# Nanobody variants against UPF0473 protein GX041_05815

The target was UPF0473 protein GX041_05815, from Eubacteriales.

Target sequence: MEINDNIIELIDENDNVTRFEHLLTLDYDGNEYIIITPLEPMDGFEEDTVVILRVEQDDNGDDIFVPIEDEDELDEVYEAFVQFVEEAEDDVEN

Starting nanobody sequence: ELQLVESGGGLVQAGGSLTVSCAASGDLRIFNVLGWSRQAPGKERELVAEIRLLDRLVYADTVKGRFTISRDNAKNTLYLQMNSLKPEDTAMYYCAARRSVGGRNTSHWGQGTQVTVSG

A model of the two together, with the target as the first chain:
Amino acid sequence: MEINDNIIELIDENDNVTRFEHLLTLDYDGNEYIIITPLEPMDGFEEDTVVILRVEQDDNGDDIFVPIEDEDELDEVYEAFVQFVEEAEDDVEN
Amino acid sequence: ELQLVESGGGLVQAGGSLTVSCAASGDLRIFNVLGWSRQAPGKERELVAEIRLLDRLVYADTVKGRFTISRDNAKNTLYLQMNSLKPEDTAMYYCAARRSVGGRNTSHWGQGTQVTVSG
């Protein structure tokens, strides 16, 4: 199976580039989110951490990825992601 | 706060089998890493087995082919089936659950259950 083309690069305010694996794009409560995980250890992040960003549009209509600052929103989207994955992978070979 | 309680440890003969269980007081589905670690006297705690993100299974090389991790979400219970046990598997076995979302990390550990392999 080939999954290596699901890599997303994000640039912080200091022009540092970090690579992520895109796990899923999820619609929840009227918003669109991407669920990603770092491909390499990041400062302050554990291995297998989940990063969730809201998809919004800039002035040109292009997608931008915005951090979620509301912890309740983050928790709700994460739980929706968990439920989606569990239902899609139910009884799948380990 | 989530509580994890291990059970099922005991004394077993070399070559034997044993299953240890970890009962959780809450929903295990919200954790992206569930696992077992062990610590023998005078040694560092070492990873034994984990169920990681997207249900990826990871085993220590020393237990591959002999141990199987699994979970039952309806019972909020994590299991470790141990076959072909060796004296070197003697240790306190700890259940752990970790949630890491964004910059927020939480870890929960049980009190451990002793597994002693004789012979």

All structures and outcomes described here were computed predictions, not measurements.

## CDR3 and its neighbouring loops

The first trial changed the binder's Gly102 to Asn in CDR3 (numbering is sequential along each chain). The glycine shared a backbone hydrogen bond with target Val50. With this replacement, the binder was expected to bind more tightly, and the variant became the working design. Asn102 kept that bond, added another to the backbone of target Ile52, and touched target Ile52 and Leu74, probably fastening the loop more firmly to the target's strand.

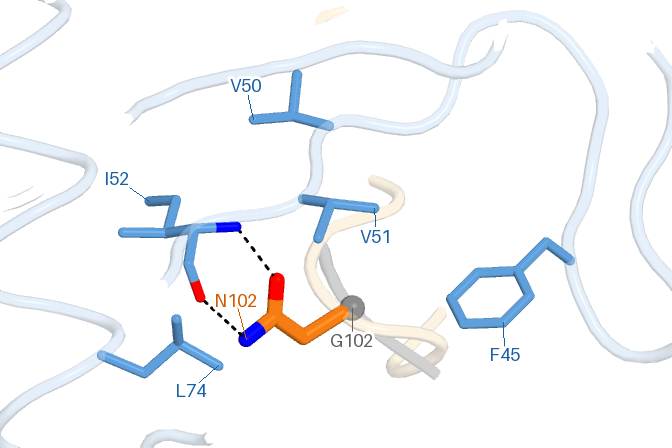
Gly102 to Asn, with the old residue in gray, the new in orange, and target residues including Val50, Ile52 and Leu74 in blue. Only one of the repeated predictions is pictured each time, with dashes for its possible hydrogen bonds; the text goes by what most predictions agree on, which may be fewer bonds.

The next trial combined Phe31 to Tyr in CDR1 with Gly103 to Tyr in CDR3. Phe31 had only grazed target Tyr78, and Gly103 had brushed target Phe45 and Thr49. I'd call the pair a predicted winner, and both replacements were carried forward. Tyr31 stayed marginal, while Tyr103 lay against Gly44 and Phe45 in a target loop. That added surface may have helped, but neither replacement was tested alone.

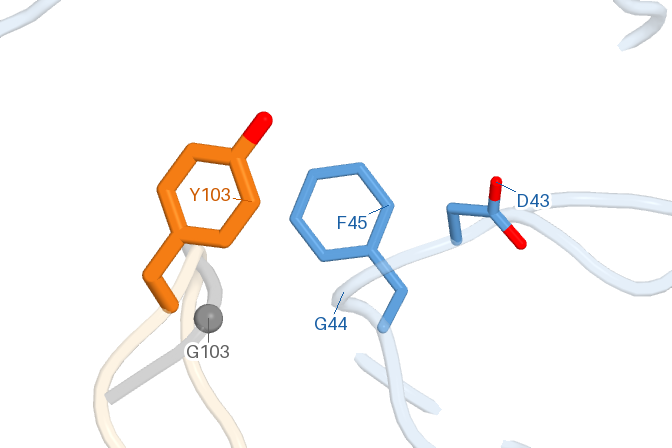
Gly103 to Tyr, with target Asp43, Gly44 and Phe45.

Arg52 to Lys in CDR2 came with Asn102 to Gly. Arg52 had formed salt bridges with target Glu47 and Asp48, while Asn102 engaged target Val50, Ile52 and Leu74. In the predictions, the pair appeared to compromise binding. Lysine kept both bridges, but glycine retained only the bond to Val50. Given the first trial, the return to glycine was a plausible cause, though lysine may have contributed.

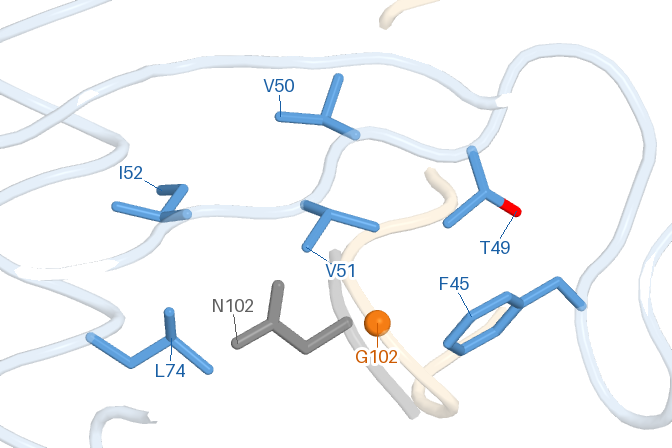
Asn102 to Gly, with target Val50, Ile52 and Leu74.

Val101 to Phe enlarged a CDR3 side chain nestled among target Ile52, Leu74 and Tyr78. This variant was modelled as a far worse binder than the working design. The ring met target Val50, Leu74 and Tyr78 but not Ile52, and binder Arg99 lost its salt bridge to target Asp75. The hydrophobic space between strand and helix probably suited a smaller residue.

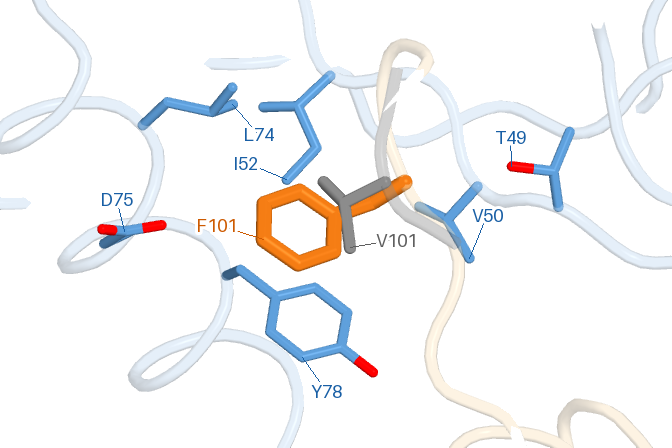
Val101 to Phe, with target Val50, Ile52, Leu74 and Tyr78.

Arg104 to Pro replaced a CDR3 residue that rested on Glu71 and paired with Asp75 in the target's helix. It was likely a large setback. Proline made no lasting contact, and the binder shifted position. Losing a positive charge beside this acidic surface could explain the result, as could proline's constraint on the backbone.

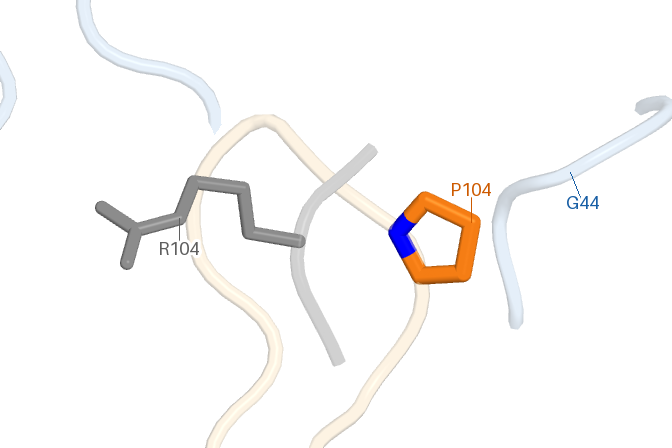
Arg104 to Pro, with target Gly44 and the old binder superimposed on the new pose.

Tyr103 to Phe removed the hydroxyl from the ring lying against target Gly44 and Phe45. With this replacement, the binder was expected to bind less tightly. Phenylalanine touched the same residues, and binder Ser100 even gained hydrogen bonds to target Thr49, so the contacts did not explain the decline.

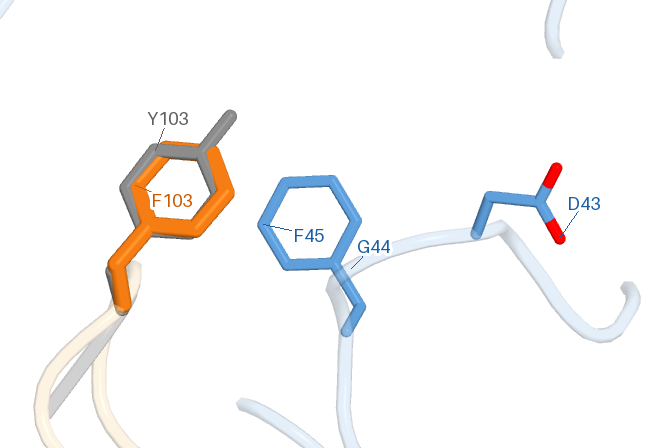
Tyr103 to Phe, with target Asp43, Gly44 and Phe45.

Another trial joined Arg29 to Tyr in CDR1 with Val101 to Ser. Arg29 had formed a salt bridge with target Glu86, and Val101 sat among target Ile52, Leu74 and Tyr78. I'd call this pair a predicted loser by a wide margin. Tyr29 touched target Val82 instead, and Ser101 reached only target Val50. Either the missing charge pair or a small polar group in a hydrophobic site could have been responsible.

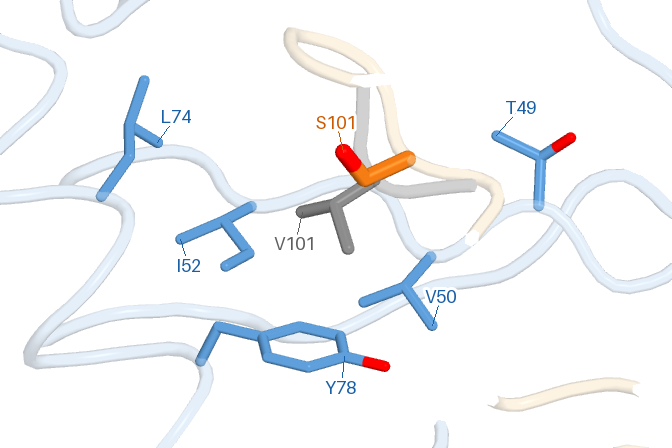
Val101 to Ser, with target Val50, Ile52, Leu74 and Tyr78.

## Around the target's acidic loop

Arg98 to His altered a CDR3 residue that hydrogen-bonded to the backbone of target Glu47. As computed, it appeared to weaken binding. Histidine found no stable partner on the target, and binder Arg104 lost its bridge to target Asp75. The shorter, mostly neutral side chain probably could not match arginine's reach into this acidic loop.

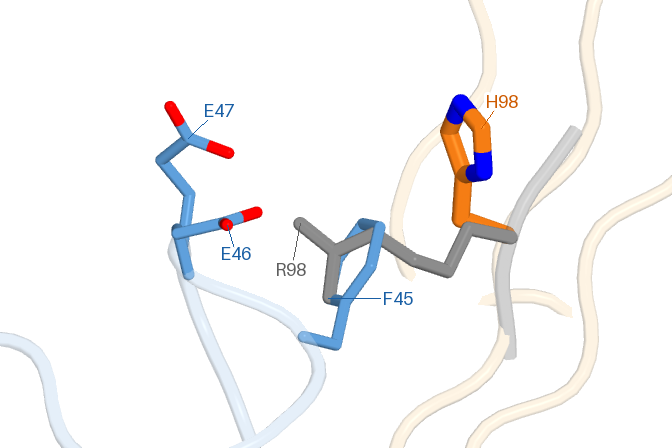
Arg98 to His, with target Phe45, Glu46 and Glu47.

In CDR2, Leu53 to Glu was paired with Leu54 to Asn. Leu53 had leaned on target Thr37, Asp48 and Val50, and Leu54 on target Leu23. The variant was predicted to be a much poorer binder than the working design. Glu53 kept only Asp48, Asn54 had no consistent contact, and binder Asn32 and Arg52 lost links to the acidic loop. Reduced hydrophobic contact and a negative charge beside Asp48 were both plausible costs.

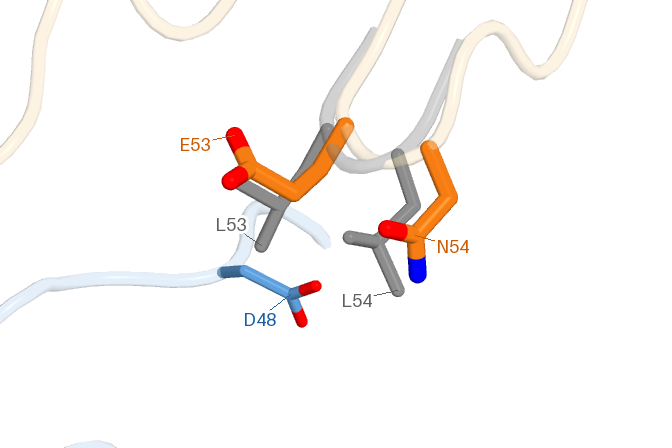
Leu53 to Glu and Leu54 to Asn, with target Asp48 and the old binder superimposed on the new pose.

Leu53 to Arg placed a positive charge where leucine had met target Thr37, Asp48 and Val50. It was likely a major setback. Arginine still touched Thr37 and Asp48, but lost Val50 and formed no salt bridge. Together with the previous trial, this suggested that the position needed a hydrophobic side chain despite its acidic neighbour.

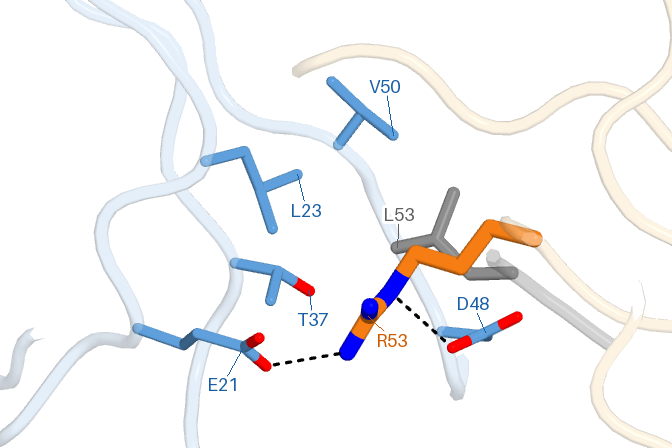
Leu53 to Arg, with target Thr37, Asp48 and Val50.

Asn32 to Ile changed a CDR1 residue that hydrogen-bonded to the backbone of target Asp48. With isoleucine there, the binder was expected to bind far less tightly. Ile32 touched target Val50, but the hydrogen bond disappeared, as did the links from binder Arg98 to target Glu47 and binder Arg99 to target Asp75. Asparagine's amide may have helped position the surrounding loops.

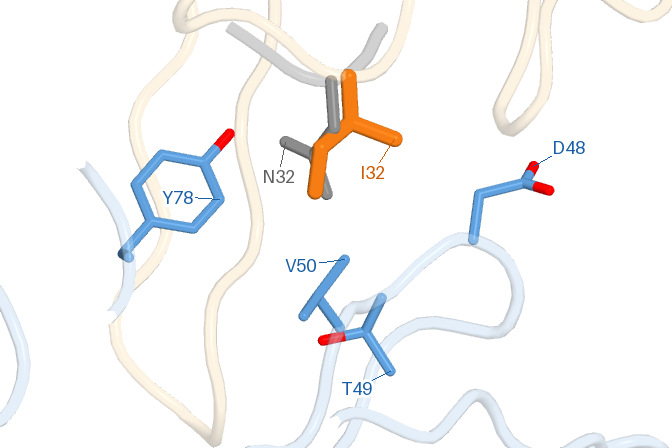
Asn32 to Ile, with target Asp48, Thr49, Val50 and Tyr78.

Arg98 to Pro revisited the residue bonded to the backbone of target Glu47. I'd call it a heavy loser for predicted binding. The binder could not be placed reliably, leaving its new contacts unknown. Proline could not donate arginine's hydrogen bond and might also have distorted the base of CDR3.

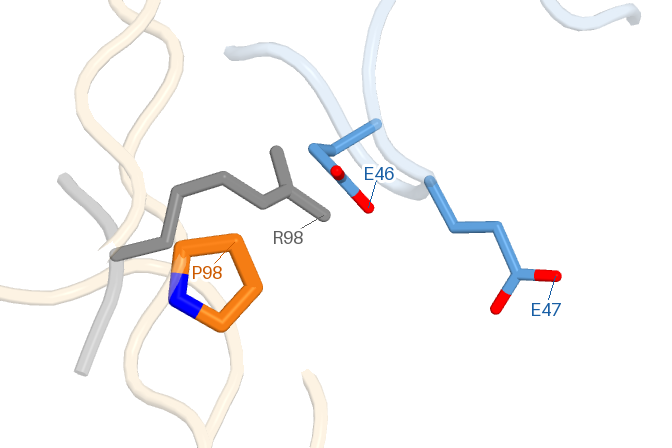
Arg98 to Pro, with target Glu46 and Glu47.

Arg52 to His was then combined with Arg99 to Met. Arg52 had paired with target Glu47 and Asp48, while Arg99 in CDR3 paired with target Asp75 and lay against target Tyr78. In the predictions, the combination appeared to compromise binding severely. His52 still touched Asp48 and Met99 still touched Tyr78, but the salt bridges at both positions vanished. Contact without charge was apparently insufficient, although the two effects could not be separated.

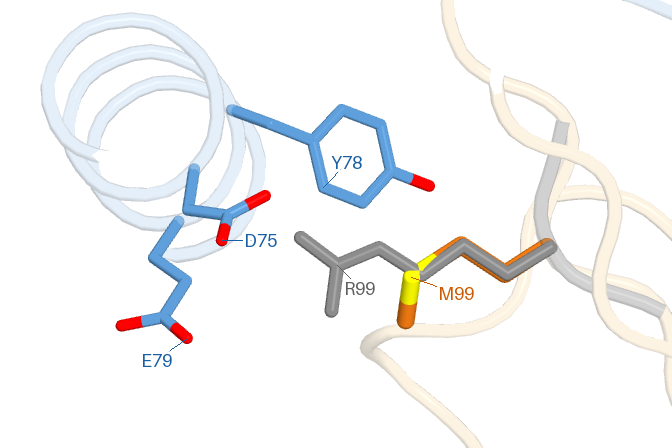
Arg99 to Met, with target Asp75, Tyr78 and Glu79.

Tyr103 to Leu came with Asn105 to Thr, also in CDR3. The tyrosine had covered target Gly44 and Phe45, and the asparagine touched target Glu46. This variant was modelled as about as good a binder as the working design, which stayed unchanged. Leu103 kept Phe45 and Thr105 kept Glu46, perhaps preserving enough of the fit along this loop.

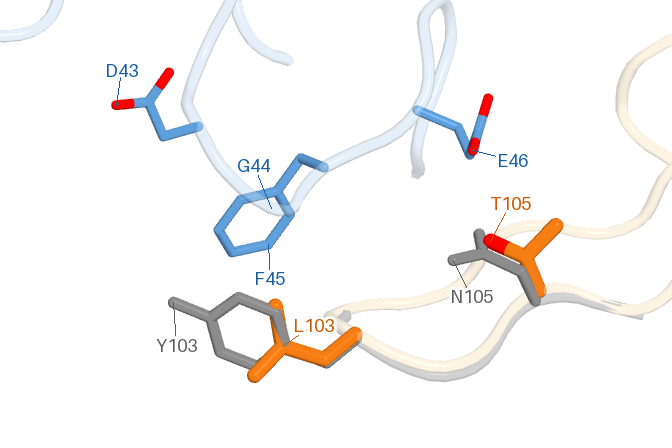
Tyr103 to Leu and Asn105 to Thr, with target Gly44, Phe45 and Glu46.

## The target's helix and the flanks of the interface

Ile30 to Leu reshaped a CDR1 residue whose backbone hydrogen-bonded to target Tyr78. It was predicted to be an improvement and joined the working design. Leu30 kept the bond and also settled against Glu79 and Val82 on the target's helix. Moving the branch point farther from the backbone probably let a side chain of equal size fit that surface better.

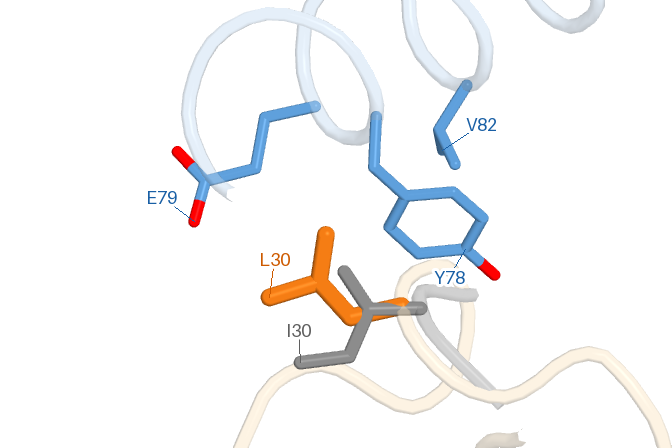
Ile30 to Leu, with target Tyr78, Glu79 and Val82.

Tyr103 to Asp exchanged the ring against target Gly44 and Phe45 for a short acidic group. With aspartate, the binder was expected to bind about as tightly, and the working design kept tyrosine. Asp103 only skimmed Phe45. The ring therefore seemed dispensable, and the contacts did not explain why aspartate was tolerated when phenylalanine had fared worse.

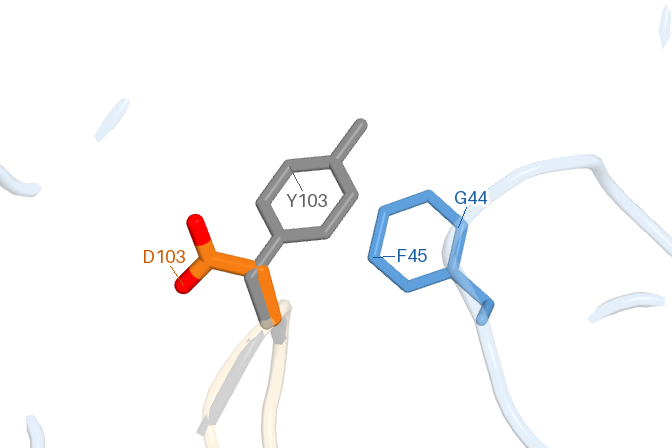
Tyr103 to Asp, with target Gly44 and Phe45.

Asp55 to Gly removed a negative charge in CDR2 that sat near the similarly charged target Glu89. I'd call it a loser for predicted binding. Glycine held no persistent contact, and binder Tyr103 lost touch with target Gly44. The contacts offered no clear explanation, though glycine's flexibility may have cost more than relieving the repulsion gained.

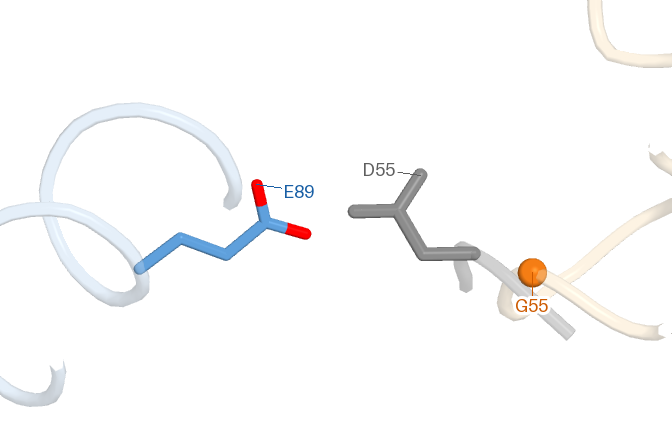
Asp55 to Gly, with target Glu89.

Asn32 to Arg was tried with Arg104 to Asn. Asn32 had bonded to the backbone of target Asp48, and Arg104 had engaged target Glu71 and Asp75. As computed, the pair appeared to impair binding greatly. No dependable arrangement of the complex emerged, so its contacts could not be read. Both positions had been sensitive in single replacements, and either could have contributed.

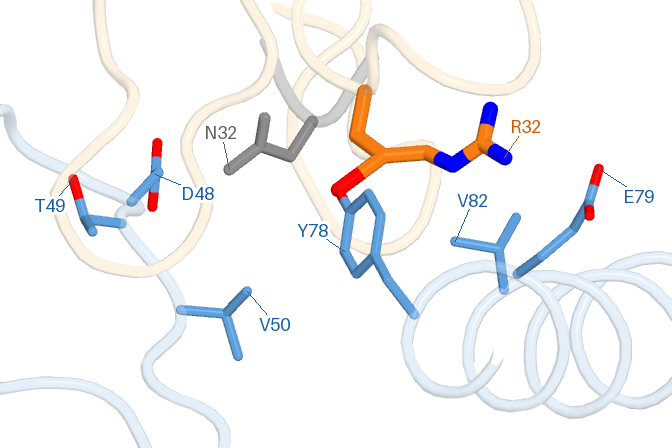
Asn32 to Arg, with target Asp48, Val50 and Tyr78.

## The whole interface

The best design carried Ile30 to Leu, Phe31 to Tyr, Gly102 to Asn and Gly103 to Tyr. It was predicted to bind far better than the starting nanobody, with moderate confidence in the modelled interface.

Final sequence: ELQLVESGGGLVQAGGSLTVSCAASGDLRLYNVLGWSRQAPGKERELVAEIRLLDRLVYADTVKGRFTISRDNAKNTLYLQMNSLKPEDTAMYYCAARRSVNYRNTSHWGQGTQVTVSG

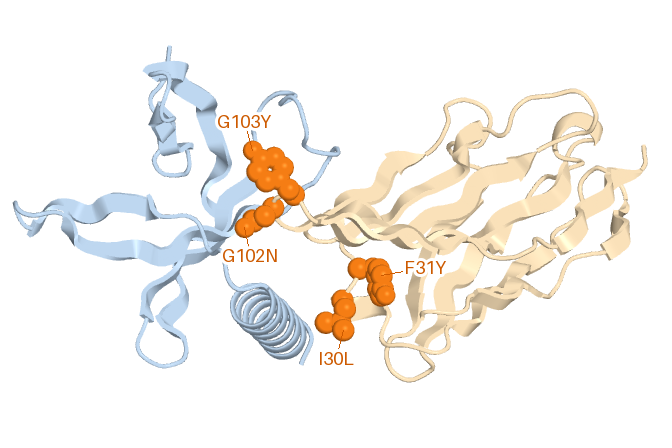
The final complex, with the target in pale blue, the binder in pale orange, and side chains that differ from the start as orange spheres.

The predictions favored a binder that followed the target's strand, with Ser100 and Asn102 bonding to the backbone of target Val50 and Asn102 also reaching that of target Ile52. They favored moderately sized aliphatic side chains on the binder: Val101 between strand and helix, Leu53 against target Thr37 and Val50, and Leu30 against target Glu79 and Val82.

Around these, the favored binder offered hydrogen bonds from Asn32 and Arg98 to the acidic loop's backbone. It also supplied positive charge, with Arg52 facing target Glu47, and Arg99 and Arg104 facing target Asp75. Binder position 103 was more permissive, although tyrosine was preferred to phenylalanine.

The predictions argued against a bulky ring at binder position 101, charge at 53, proline at 98 or 104, glycine at 55, and giving up the amide at 32. Less directly, paired replacements warned against polar residues at 54 or 101, and against stripping the arginines' charge from an interface with such an acidic partner.